Biochemist: The surface this binder covers is a patch of helices, with neighbouring strands and loops, on an NYN domain-containing protein from Dendroctonus ponderosae.

The target, possibly one domain of that protein, is: MDCGKGSSVCLVGDNLDYVLFKLAIEAASRGRRVWFISVKPLEKVPPEIEPPCKQILQLITFIYLSDFARLMRHLNGIHKWKHLPSVVVVKGFDAYCDQSGCGLSSRGAAFLMATLLDCLRFLGKKQACSSVLVISCSKSALSQAAPADSVKVLVDMYLDFFFPPVEDSAGLLERIKALDLLN

The starting 65-residue minibinder is: MFFFFSKEEFFEKLERFLEVFLKNPSLFEEQLEFLESSEKFSEAYERIKDIYDYLKEFKESIEEN

This is the structural model for those sequences.
Amino acid sequence: MDCGKGSSVCLVGDNLDYVLFKLAIEAASRGRRVWFISVKPLEKVPPEIEPPCKQILQLITFIYLSDFARLMRHLNGIHKWKHLPSVVVVKGFDAYCDQSGCGLSSRGAAFLMATLLDCLRFLGKKQACSSVLVISCSKSALSQAAPADSVKVLVDMYLDFFFPPVEDSAGLLERIKALDLLN
Amino acid sequence: MFFFFSKEEFFEKLERFLEVFLKNPSLFEEQLEFLESSEKFSEAYERIKDIYDYLKEFKESIEEN
Repeated sequence: MDCGKGSSVCLVGDNLDYVLFKLAIEAASRGRRVWFISVKPLEKVPPEIEPPCKQILQLITFIYLSDFARLMRHLNGIHKWKHLPSVVVVKGFDAYCDQSGCGLSSRGAAFLMATLLDCLRFLGKKQACSSVLVISCSKSALSQAAPADSVKVLVDMYLDFFFPPVEDSAGLLERIKALDLLN
Repeated sequence: MFFFFSKEEFFEKLERFLEVFLKNPSLFEEQLEFLESSEKFSEAYERIKDIYDYLKEFKESIEEN
């Protein structure tokens, strides 16, 4: 079947916590282990989200990795983990690729995306399941860089699904769920 | 890789890539060259190669008509 096949999604927006948390909880509710990676520790769960039970929450590992080098070290060490995820969420992909604050590096973005795809294939093969990657980027990160067009194109090339900014978070979540990737 | 659950999604992505390909075909070639530099990037390479090959065939088909 599609064992070992990975699927990847990029979400663009400035207030994506609701969508990212709901996706992580949905995956965990189906028994999938989730890595929820962010540049900064999460301060609180969005109030619109009903807290899931303890059994679901323990499948979600919240991982704070403050910069590109730490993220790359974590990903390159994936073989060493005892309990591997089948779903990986990277909140603030653009923050990882803008180390200098001078704009999103297209070389850094390509390198990180290629590494994440390699990890997805490894996770799918090791667990005989359809692994999933979700990354998020801010609106300003993709509009700011000239060549902003080339970074947006690169993301679109590397990843399966690209969702531009929308105001309706619930509608966005429904569109992502319609892809049926967590099955 | 380019097979999706939705025909609309496939054609939308194809349309975006065709625009990019016609304006800057070297972008795809540069990425493929970068990805060939490391065996660990084989998954990314396969994805982009499939897109690139499809776009080339599509462009040739249009030029024949």

Structural biologist: All the structures and binding changes here are computed, not measured. Each step mutates the binder and is compared with the baseline, the best design so far.

Biochemist: The first step combines Arg16Gln, Leu35Lys, Lys40Leu and Phe41Asn. On the target, Arg16 pairs with Asp156, Leu35 rests on Tyr158, Lys40 hydrogen-bonds to Asn76, and Phe41 covers Phe111 and Ala114. Is predicted binding up, down or flat?

Structural biologist: Far down, with no reliable pose. Losing polar links and nonpolar packing together could explain it, but no single mutation can be blamed.

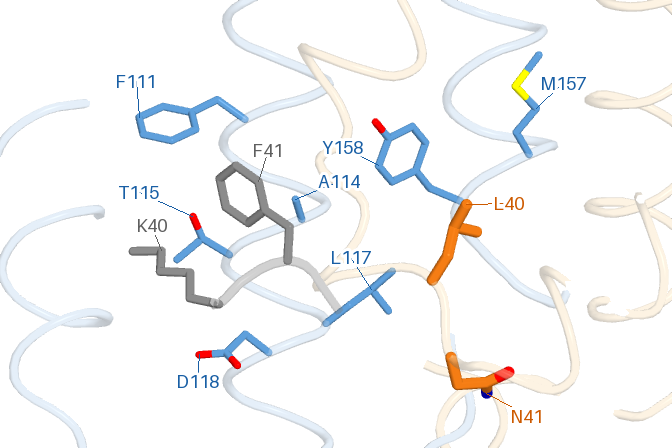
Lys40Leu and Phe41Asn overlaid on the baseline pose near target Phe111, Ala114 and Asp118, with old side chains gray, new ones orange and target residues blue. Each close-up shows one of several predicted models, with close polar atoms joined by dashes; the text counts only contacts that most of the models share.

Biochemist: Phe34, in the binder's second helix, lies against target Ala110 and Phe111. Can you tell me whether Phe34Tyr damages the interface?

Structural biologist: Yes, predicted binding suffers, and the pose becomes uncertain. The added hydroxyl may be poorly accommodated on this nonpolar patch.

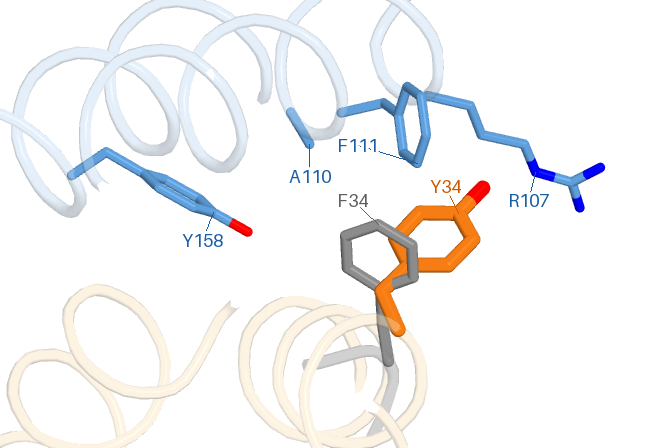
Phe34Tyr beside target Arg107, Ala110 and Phe111.

Biochemist: Next come Phe4Asp, Gln31Ile, Leu35Phe and Arg47Ile. Phe4 touches target Asp160 and Phe161, Gln31 meets Leu154 and hydrogen-bonds to Tyr158, Leu35 also contacts Tyr158, and Arg47 forms a salt bridge with Asp160. Weaker or stronger?

Structural biologist: Much weaker in the prediction, with no trustworthy placement. The hydrogen bond and salt bridge need polar side chains, so their loss may contribute.

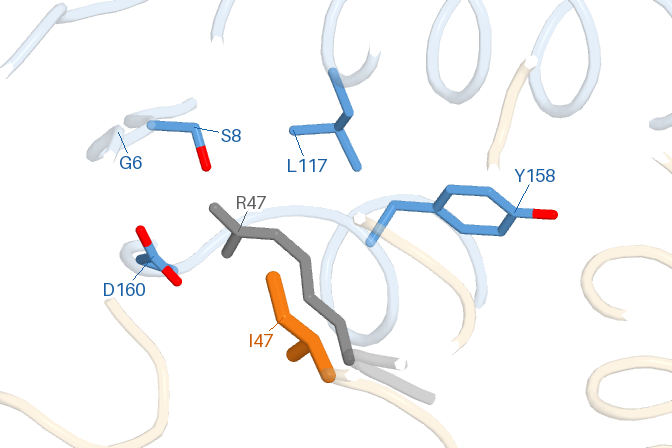
Arg47Ile overlaid on the baseline pose near target Leu117, Tyr158 and Asp160.

Biochemist: Arg47Leu alone replaces that third-helix partner of target Asp160. Up, down or flat?

Structural biologist: Predicted binding is sharply down, and the pose is unresolved. Leucine is shorter and uncharged, which suggests that reaching Asp160 with a positive charge matters.

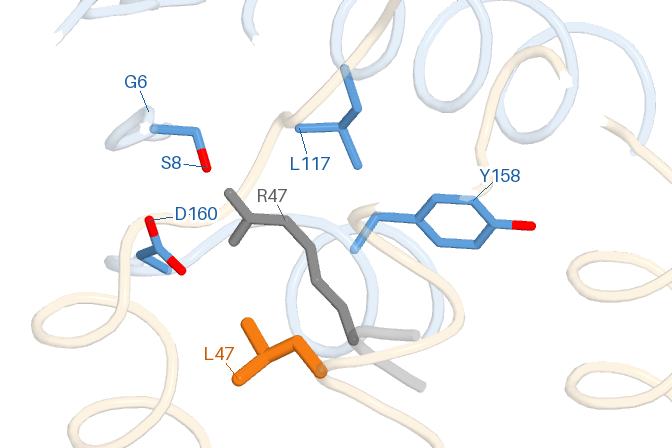
Arg47Leu overlaid on the baseline pose near target Tyr158 and Asp160.

Biochemist: Take Phe28Tyr, Lys40Arg, Glu43Gln and Ile48Glu. On the target, Phe28 contacts Met157, Lys40 bonds to Asn76, Glu43 touches Leu117 and pairs with Arg121, and Ile48 sits on Met157 and Tyr158. Do these damage the interface?

Structural biologist: Yes, binding is expected to suffer badly, and no dependable pose emerges. Burying a carboxylate at position 48 could be costly, though that mutation isn't isolated.

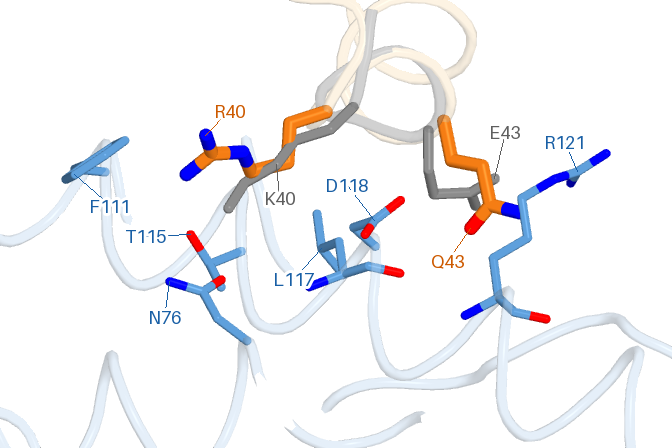
Lys40Arg and Glu43Gln overlaid on the baseline pose near target Asn76, Asp118 and Arg121.

Biochemist: Now Met1Gln, Phe4Gln, Phe28Glu and Arg47Gln. Met1 has no steady partner, while the others contact target Asp160 and Phe161, Met157, and Asp160, respectively. Weaker or stronger?

Structural biologist: Predicted to be far weaker, with the placement in doubt. Arg47's charge is gone again, but the lost aromatic rings may matter too.

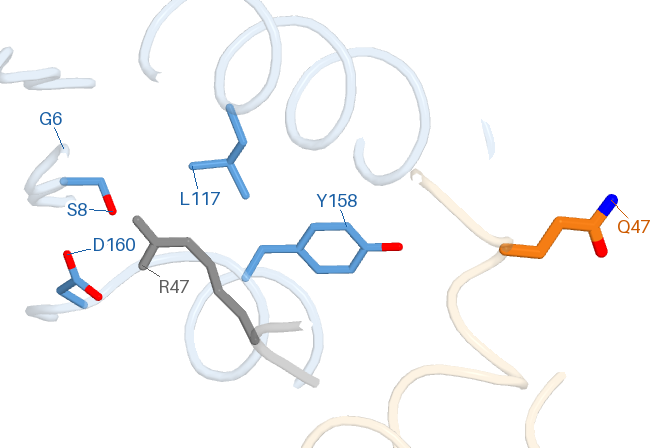
Arg47Gln overlaid on the baseline pose near target Tyr158 and Asp160.

Biochemist: Ala44, in the third helix, nestles against target Ala114 and Tyr158. Where does binding go with Ala44Lys?

Structural biologist: Steeply down in the model, without a credible pose. A long, charged side chain probably cannot fit where a methyl group sits.

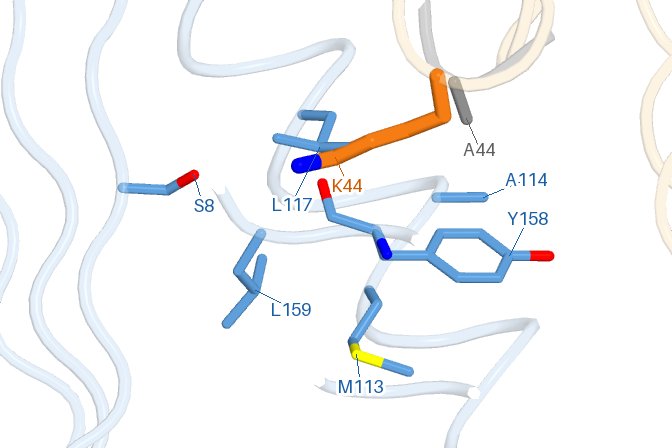
Ala44Lys overlaid on the baseline pose near target Ala114, Leu117 and Tyr158.

Biochemist: Glu43 touches target Leu117 and forms a salt bridge with Arg121. Does Glu43Met harm the interface?

Structural biologist: No, it is predicted to benefit binding, and it enters the baseline. Met43 packs against Arg121. Elsewhere, binder Lys13 trades packing on target Asp156 for a salt bridge, and Gln31 reaches target Met157. Perhaps a neutral side chain suits a spot that also lies near target Asp118.

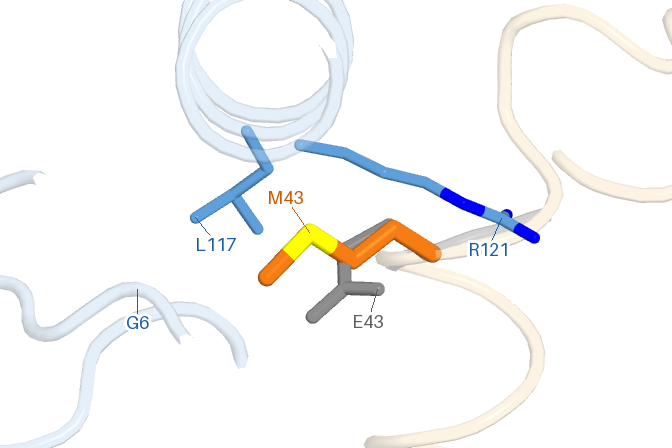
Glu43Met beside target Gly6, Leu117 and Arg121.

Biochemist: In this baseline, Phe4 in the binder's opening loop only grazes target Lys5 and Asp160. Weaker or stronger with Phe4Tyr?

Structural biologist: Neither, by prediction, so the baseline stays. Tyr4 just brushes Lys5, and such loose contact may explain the tolerance. Binder Arg47 gains packing on target Tyr158 and hydrogen bonds to the Met157 and Tyr158 backbone, without evident benefit.

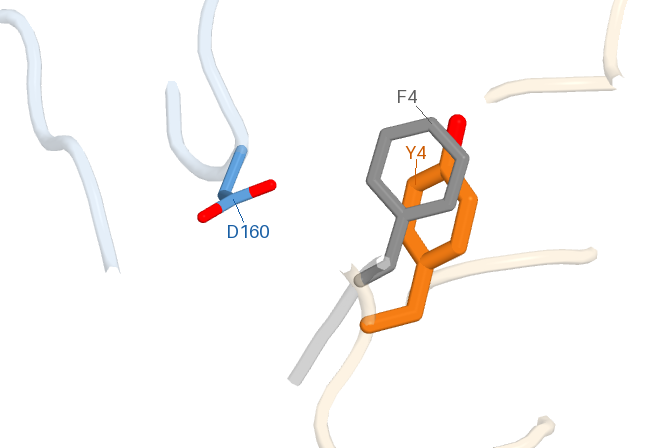
Phe4Tyr beside target Asp160.

Biochemist: Ser42, in the third helix, makes only glancing contact with target Arg121. Up, down or flat for Ser42Glu?

Structural biologist: Predicted binding is far down, with no settled pose. A glutamate near an arginine looks attractive, and the contacts don't explain the loss.

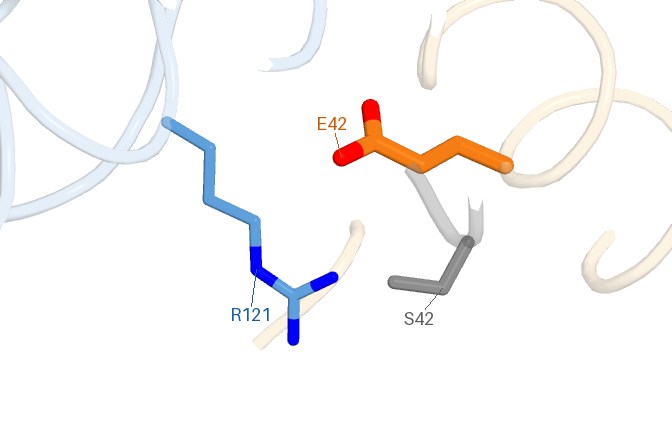
Ser42Glu overlaid on the baseline pose near target Arg121.

Biochemist: Consider Phe5Ile, Gln31Met, Phe34Leu and Lys40Asp. On the target, Phe5 touches Phe161 and Leu181, while Gln31 contacts Leu154 and Met157 and bonds to Tyr158. Phe34 covers Arg107, Ala110 and Phe111, and Lys40 bonds to Asn76 and touches Asp118. Is the interface damaged?

Structural biologist: Yes, predicted binding suffers greatly, and the pose is unreliable. Smaller nonpolar side chains, a lost hydrogen bond and an acid near Asp118 are all possible causes.

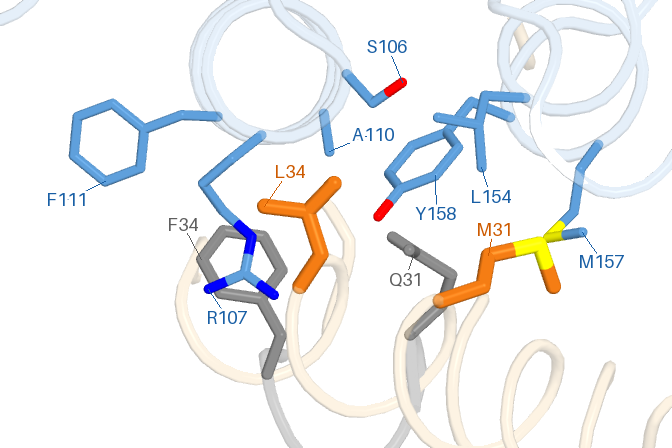
Gln31Met and Phe34Leu overlaid on the baseline pose near target Ala110, Phe111 and Tyr158.

Biochemist: Gln31Glu alone changes that second-helix contact with target Leu154, Met157 and Tyr158. Weaker or stronger?

Structural biologist: Much weaker as modelled, with no convincing pose. A charge among those side chains may be costly unless it finds a partner.

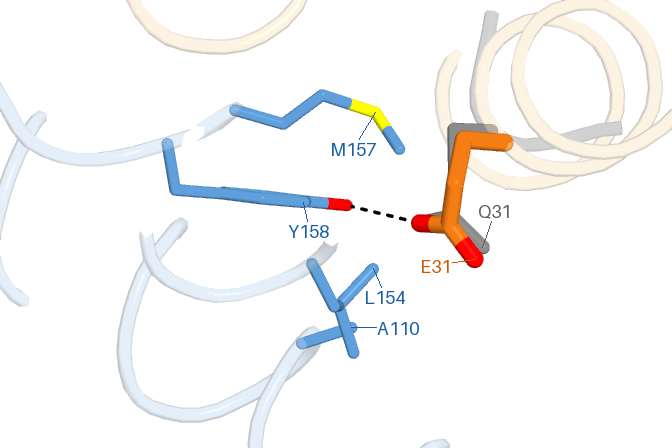
Gln31Glu beside target Leu154, Met157 and Tyr158.

Biochemist: Met43 leans on target Arg121. Is binding up, down or flat after Met43Gln?

Structural biologist: Flat in the prediction, so methionine stays. Gln43 also packs on Arg121, suggesting that either long, neutral side chain will serve.

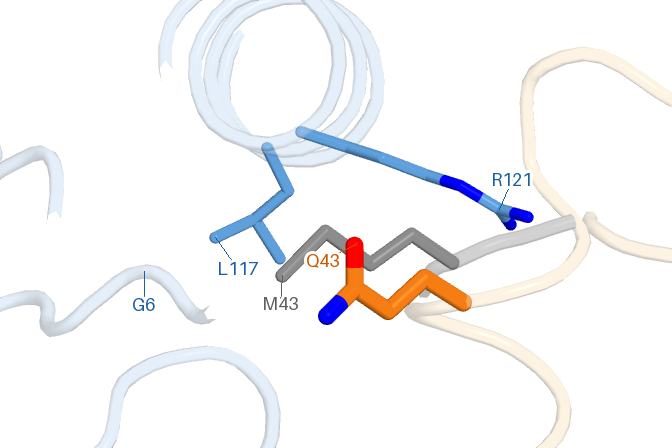
Met43Gln beside target Gly6, Leu117 and Arg121.

Biochemist: Now Phe4Tyr, Phe17Leu, Gln31Glu and Ser37Lys. Phe4 skims target Lys5 and Asp160, and first-helix Phe17 covers Val153, Asp156 and Met157. Gln31 meets Leu154, Met157 and Tyr158, and Ser37 has no steady contact. Does this set damage the interface?

Structural biologist: No, it is predicted to improve binding, and all four join the baseline. Glu31 forms a salt bridge with target Arg107 while retaining Met157 and the Tyr158 hydrogen bond. Leu17 keeps Asp156 and Met157, and neither Tyr4 nor Lys37 has a steady partner. Binder Lys13 returns from a salt bridge to packing on Asp156. Pairing with Arg107 may make Glu31 tolerable here, but no one mutation earns the credit.

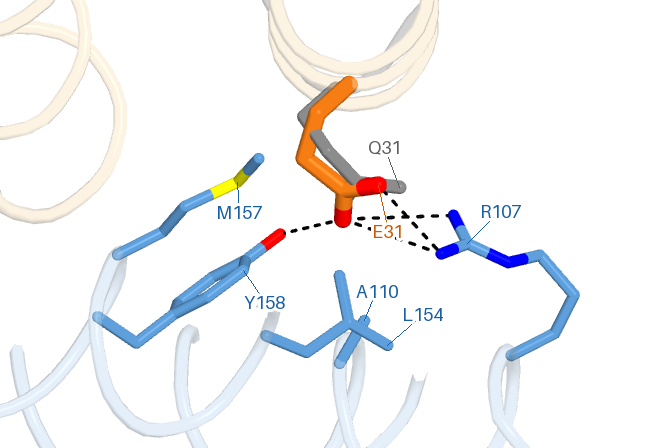
Gln31Glu beside target Arg107, Met157 and Tyr158.

Biochemist: Met43 now touches target Leu117, Asp118 and Arg121, with a backbone hydrogen bond involving Asp118. Weaker or stronger with Met43Tyr?

Structural biologist: Stronger in the prediction, and it is kept. Tyr43 packs on Leu117 and Arg121 and hydrogen-bonds to the backbone of target Gly6. Binder Tyr4 gains a bond to target Ser7, though Ser42 loses one to Arg121 and Arg47 loses contacts with Tyr158. Tyrosine probably helps by combining a packing surface with a far-reaching hydroxyl.

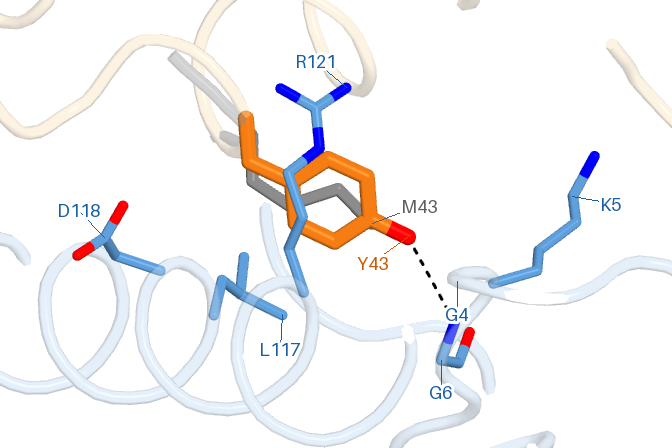
Met43Tyr beside target Gly6, Leu117 and Arg121.

Biochemist: Which design is best overall?

Structural biologist: That one, carrying Phe4Tyr, Phe17Leu, Gln31Glu, Ser37Lys and Glu43Tyr. Its predicted binding is far better than the start's, and its interface is modelled with confidence.

Its sequence is: MFFYFSKEEFFEKLERLLEVFLKNPSLFEEELEFLEKSEKFSYAYERIKDIYDYLKEFKESIEEN

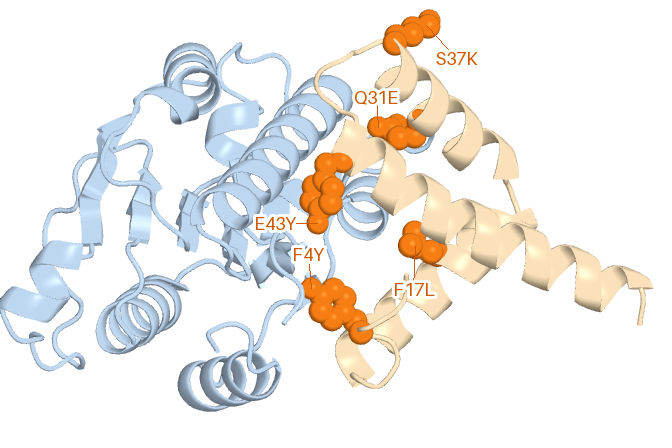
The final complex, with the target pale blue, the binder pale orange and side chains that differ from the start as orange spheres.

Biochemist: So what does this target want from a binder?

Structural biologist: The predictions favor a nonpolar core with polar contacts around it. Binder Leu17, Phe28, Leu35 and Ile48 cover target Met157 and Tyr158, while Phe34 and Phe41 cover the patch around Phe111. Most of those are changed only in groups, so their individual importance is uncertain.

Single mutations give clearer guidance. The predictions favor phenylalanine at binder position 34, a small residue at 44, and arginine at 47 facing target Asp160. Position 43 does better with a neutral side chain, with tyrosine the best tried. Position 31 hydrogen-bonds to target Tyr158, and glutamate works there only alongside other mutations, in a model where it reaches Arg107.

The predictions argue against a hydroxyl on the ring at 34, glutamate at 42, a bulky charged residue at 44, and removing the charge at 47.